# Mutating a minibinder against a PqqD family protein

The target was a PqqD family protein from Paracoccaceae.

Target sequence: MSKNKFEVPSESIVHEEFDGDLVILNLETGQYFGLNLTASLIWNALMQGASADSLASINGISSTLQSFITRLVDLGLVVETTSPGTQPDPVLKKSLEDASAAPDLEIYDDLSDLILADPIHDVDNAEGWPKMPGQS

Starting binder: MSVEEMIEILEEKLKEAKTKEELMEILRELLKVLRLAKDEPEEIKEKVKRAMRKAIKKLRKVMKQ

All structures and mutational effects described here were computed, not measured in experiments.

## 1. Position 36

The first design changed L to M at position 36, in the binder's second helix, where leucine rested against target F18. The mutation was predicted to be neutral. Methionine, similarly hydrophobic, kept that contact, and the starting binder remained the incumbent.

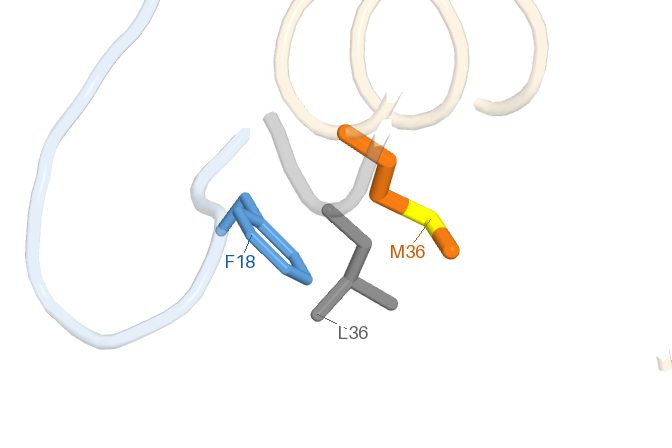
L to M at binder position 36 near target F18, with old side chains gray, new ones orange and target residues blue. Here and below, any dashes link polar atoms that lie close in one sampled model; the text goes by what most predictions agree on, which may be fewer bonds.

## 2. Position 53

In the third helix, R to F at position 53 replaced an arginine that hydrogen-bonded to the target's D110 backbone and lay against L111 and L114. Predicted affinity decreased, and no reliable binding arrangement emerged. A rigid ring may have fitted poorly here, and it could not supply the hydrogen bond.

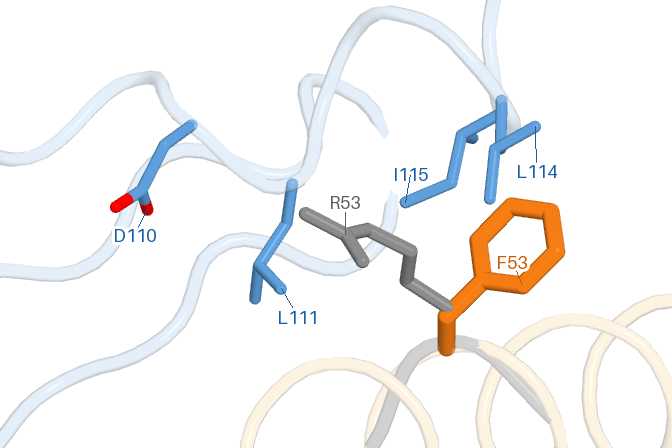
R to F at position 53, with target D110, L111, L114 and I115.

## 3. Positions 35, 49 and 52

This design combined R to I at position 35, K to E at position 49 and M to L at position 52. Binder R35 had touched target F18 and V23, formed a salt bridge with D21 and hydrogen-bonded to the L22 backbone. Binder K49 had paired with target D110 and, like M52, touched L111.

The result was far more likely to bind, by the model, and became the incumbent. I35 nestled against target E17, F18, D21 and V23, while binder K38 took over the D21 salt bridge. E49 hydrogen-bonded to target Y32, despite lying near the like-charged D110, and L52 still met L111. Isoleucine plausibly suited the hydrophobic F18 and V23, but no mutation could be credited individually.

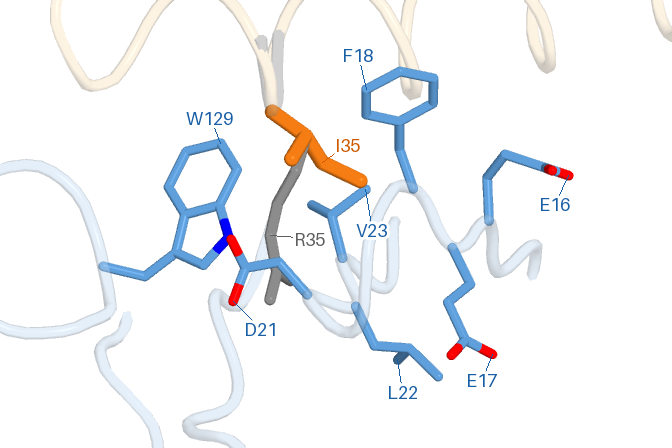
R to I at position 35, with target E17, F18, D21 and V23.

## 4. Position 61

K to R at position 61 altered a third-helix residue with no lasting target contact. Predicted affinity was essentially unchanged. Arginine kept the charge and also stayed unengaged, and the incumbent stood.

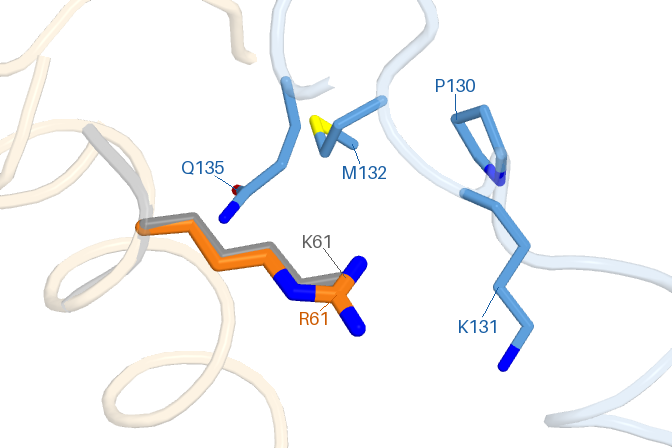
K to R at position 61, with target P130, K131, M132 and Q135.

## 5. Positions 27, 42 and 57

The mutations were L to H at position 27, E to R at position 42 and K to L at position 57. Binder L27 had sat against target V14, L25 and L27, K57 had touched L114, and E42 had no regular partner. Predicted affinity fell sharply, and the binder could not be placed reliably. Polar histidine on a hydrophobic patch was a plausible but unisolated cause.

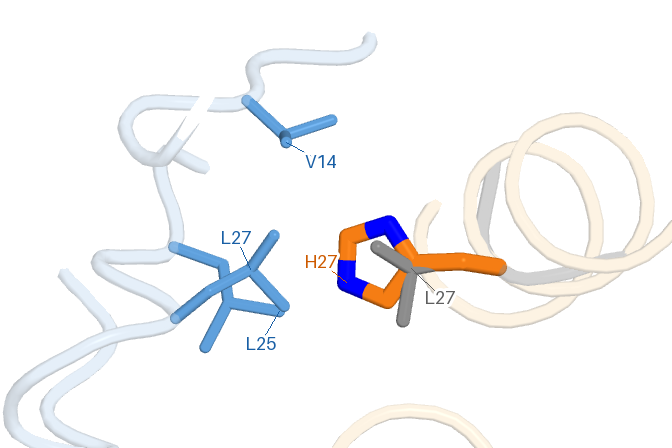
L to H at position 27, with target V14, L25 and L27.

## 6. Position 36

L to M at position 36 was tried on the current incumbent, where leucine still touched target F18. It was predicted to be beneficial and was carried forward. Methionine retained F18 while the binder shifted, gaining a salt bridge from K57 to target D122 and losing one from R53 to D113. The contacts did not clearly explain the difference from design 1, though neighboring I35 may have mattered.

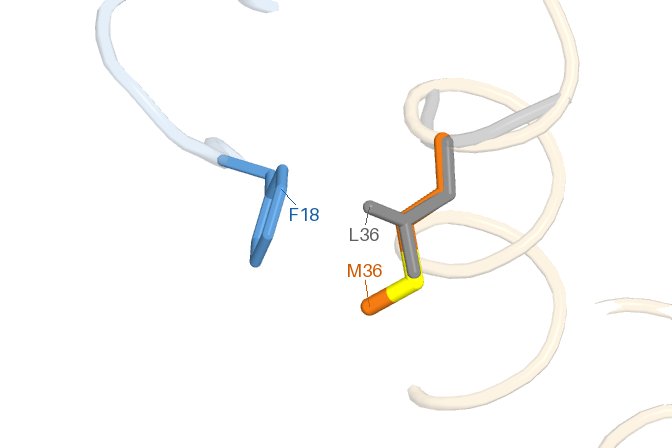
L to M at position 36, with target F18.

## 7. Positions 27, 49 and 60

Next came L to W at position 27, E to D at position 49 and R to A at position 60. Binder L27 had covered target V14, L25 and L27. E49 had hydrogen-bonded to target Y32, and R60 to the backbone of L27 and E28. The combination was predicted to be strongly deleterious and gave no dependable complex. Tryptophan might have crowded the patch, aspartate might have fallen short, and alanine had no side-chain hydrogen-bond donor.

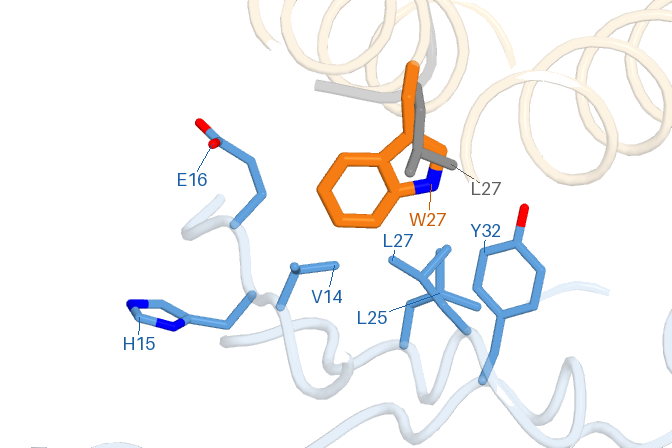
L to W at position 27, with target V14, L25, L27 and Y32.

## 8. Positions 34, 35 and 42

This design carried L to M at position 34, I to P at position 35 and E to Q at position 42. Binder L34 had touched target Y32, I35 had lain against E17, F18, D21 and V23, and E42 had been free.

By the model, it was much less likely to bind. The binder moved, with M34 meeting target L114 and I115, P35 keeping only F18, and Q42 grazing L116. Proline, which lacks a backbone amide hydrogen, may have distorted the second helix.

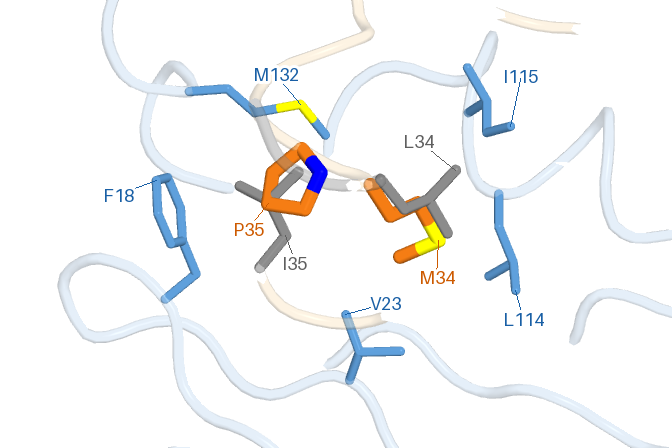
I to P at position 35 and L to M at position 34, with target F18, V23, L114 and I115.

## 9. Positions 28, 42 and 49

R to Y at position 28 accompanied E to R at position 42 and E to A at position 49. Binder R28 had touched target V14, paired with E16 and bonded to the H15 backbone. E49 had bonded to target Y32, while E42 had no partner.

Predicted affinity decreased greatly. In a shifted complex, Y28 touched target E16 and V23, R42 bonded to the D110 backbone, and A49 met L111 and L114. Losing the polar links to E16 and Y32 may have dislodged the binder, whose L27 also left target L25 and L27.

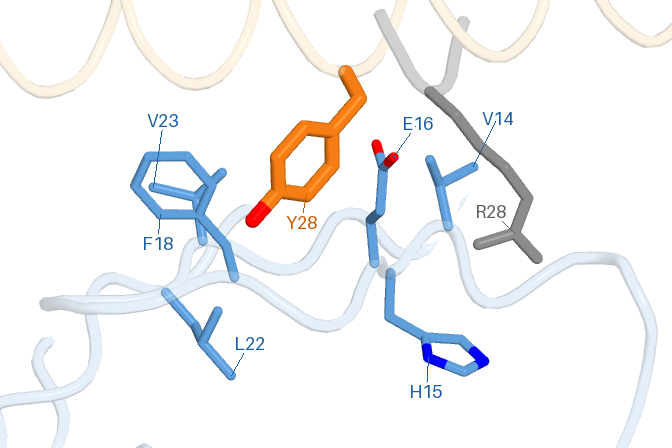
R to Y at position 28, with target V14, H15, E16 and V23.

## 10. Positions 46 and 53

E to R at position 46 was paired with R to A at position 53. Binder E46 had no persistent contact, while R53 had bonded to the target's D110 backbone and touched L111 and L114.

Predicted affinity increased, making this the incumbent. R46 now supplied the D110 backbone bond, and A53 sat against target L114 and I115. The binder shifted, bringing R50 onto target L114, and I56 and K57 onto I115. Unlike the phenylalanine of design 2, small alanine may have allowed a closer approach, although neither mutation was tested alone.

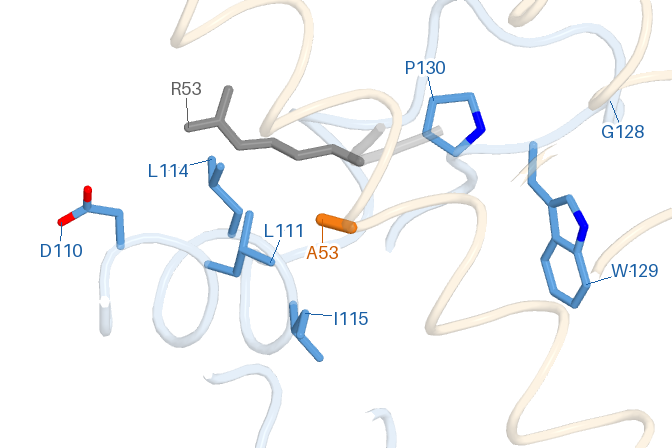
R to A at position 53, with target D110, L111, L114 and I115.

## 11. Position 31

L to V at position 31 shortened a second-helix side chain lying against target E16 and L25. The mutation was predicted to be deleterious. Valine touched target E16 and V23 but not L25, suggesting that leucine's reach mattered.

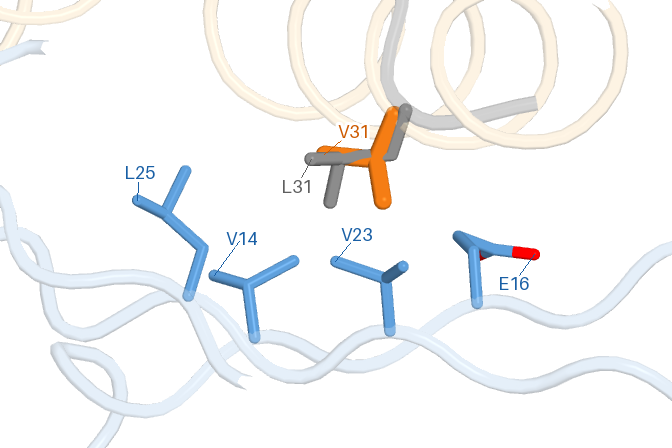
L to V at position 31, with target V14, E16, V23 and L25.

## 12. Positions 58 and 60

K to Y at position 58 joined R to Y at position 60. Binder K58 had no regular contact, whereas R60 had bonded to the target backbone at L27 and E28. This design was less likely to bind, by the model. Y58 stayed free, and Y60 kept the L27 bond but lost E28. Tyrosine probably served this loop less well than arginine, with its several donors.

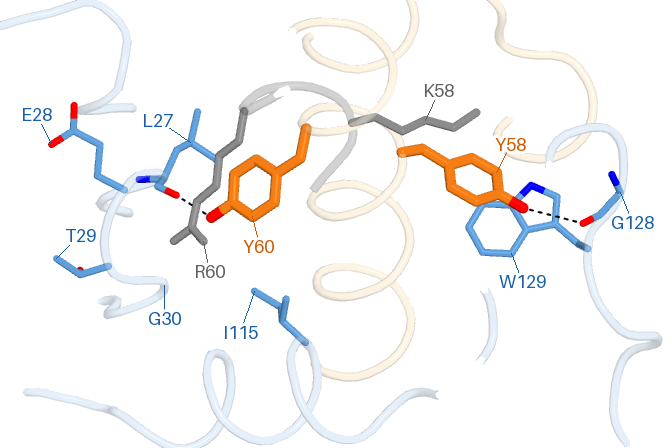
R to Y at position 60 and K to Y at position 58, with target L27, E28, T29 and G30.

## 13. Position 54

K to Q at position 54 removed a third-helix charge that had no consistent target partner. The predicted effect was neutral, and the incumbent stayed. Glutamine likewise made no lasting contact.

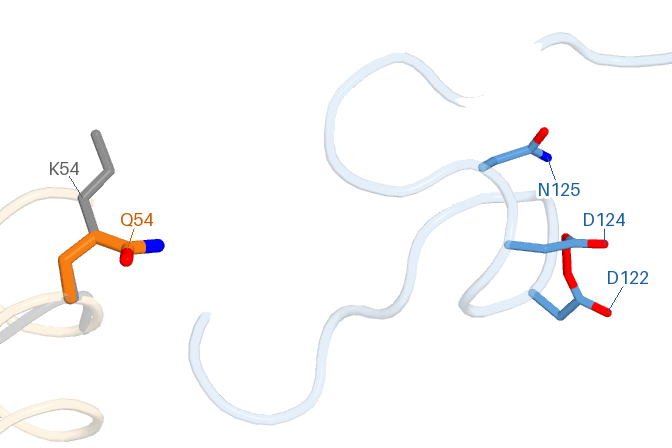
K to Q at position 54, with target D122, D124 and N125.

## 14. Position 58

K to R at position 58 exchanged a lysine that did not engage the target. Predicted affinity barely moved, so the incumbent was retained. Arginine found no partner either, consistent with a site outside the interface.

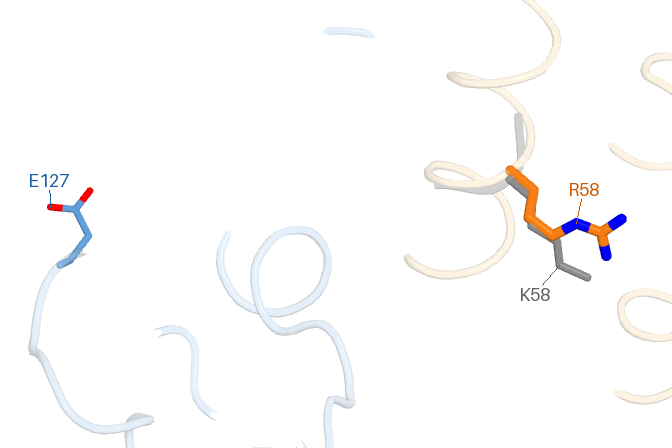
K to R at position 58, with target E127.

## 15. Position 31

L to D at position 31 replaced the leucine touching target E16 and L25. The model made this design far less likely to bind and found no convincing placement. Like valine, aspartate lacked leucine's hydrophobic reach, and it probably also buried a negative charge beside target E16.

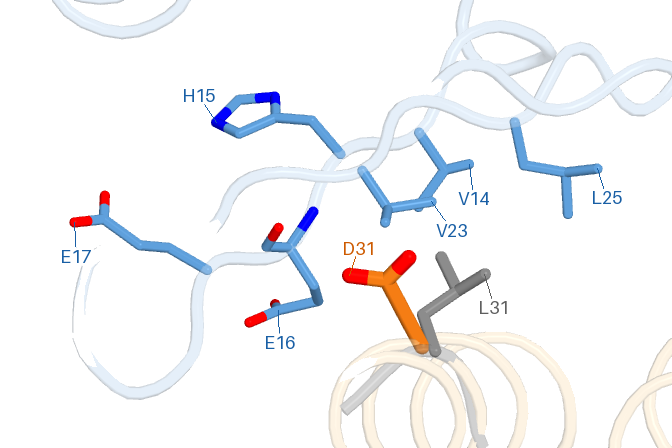
L to D at position 31, with target V14, E16, V23 and L25.

## 16. Positions 28 and 34

The mutations were R to K at position 28 and L to R at position 34. Binder R28 had touched target V14 and paired with E16, while L34 had rested on Y32. Together they were predicted to be highly deleterious, leaving no trustworthy complex. Lysine preserved the charge, so arginine at the hydrophobic Y32 contact seemed the likelier cause, though the effects were not separated.

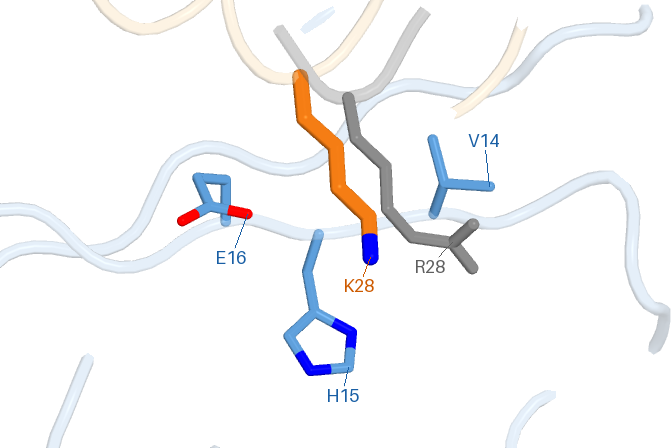
R to K at position 28, with target V14, H15 and E16.

## The resulting binder and what the predictions favor

Design 10 was the best overall, with a confidently modelled interface and much higher predicted affinity than the start. It carried I35, M36, R46, E49, L52 and A53.

Its sequence: MSVEEMIEILEEKLKEAKTKEELMEILRELLKVLIMAKDEPEEIKRKVERALAKAIKKLRKVMKQ

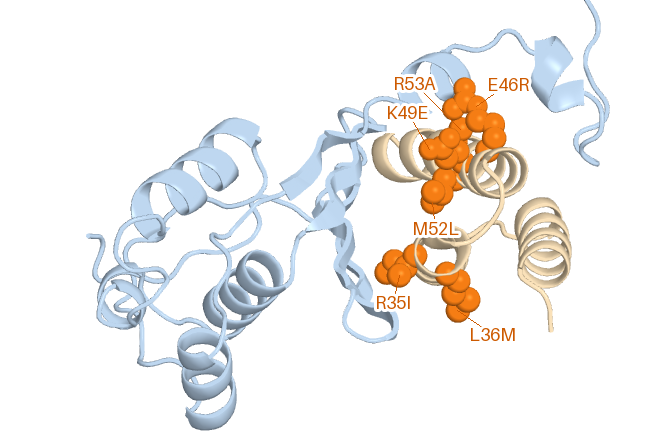
The whole complex, with the target pale blue, the binder pale orange and side chains differing from the start as orange spheres.

The predictions favor aliphatic side chains along the binder's second helix, covering the target's V14, F18, V23, L25, L27 and Y32. Leucine at position 31 had the most direct support, alongside L27, L34, I35 and M36. On the third helix, they favor L52, a small residue at 53 together with R46, and I56, which between them meet target L111, L114 and I115.

Around this core, the favored design uses binder R28 and K38 to pair with target E16 and D21, E49 to bond to Y32, and R46 and R60 to reach backbone at D110, L27 and E28. Positions 54, 58 and 61 tolerated conservative changes.

The predictions argue against a shorter or acidic residue at 31 and phenylalanine at 53. Less certainly, because other mutations came with them, they disfavor histidine or tryptophan at 27, arginine at 34, proline at 35, and tyrosine at 28 or 60.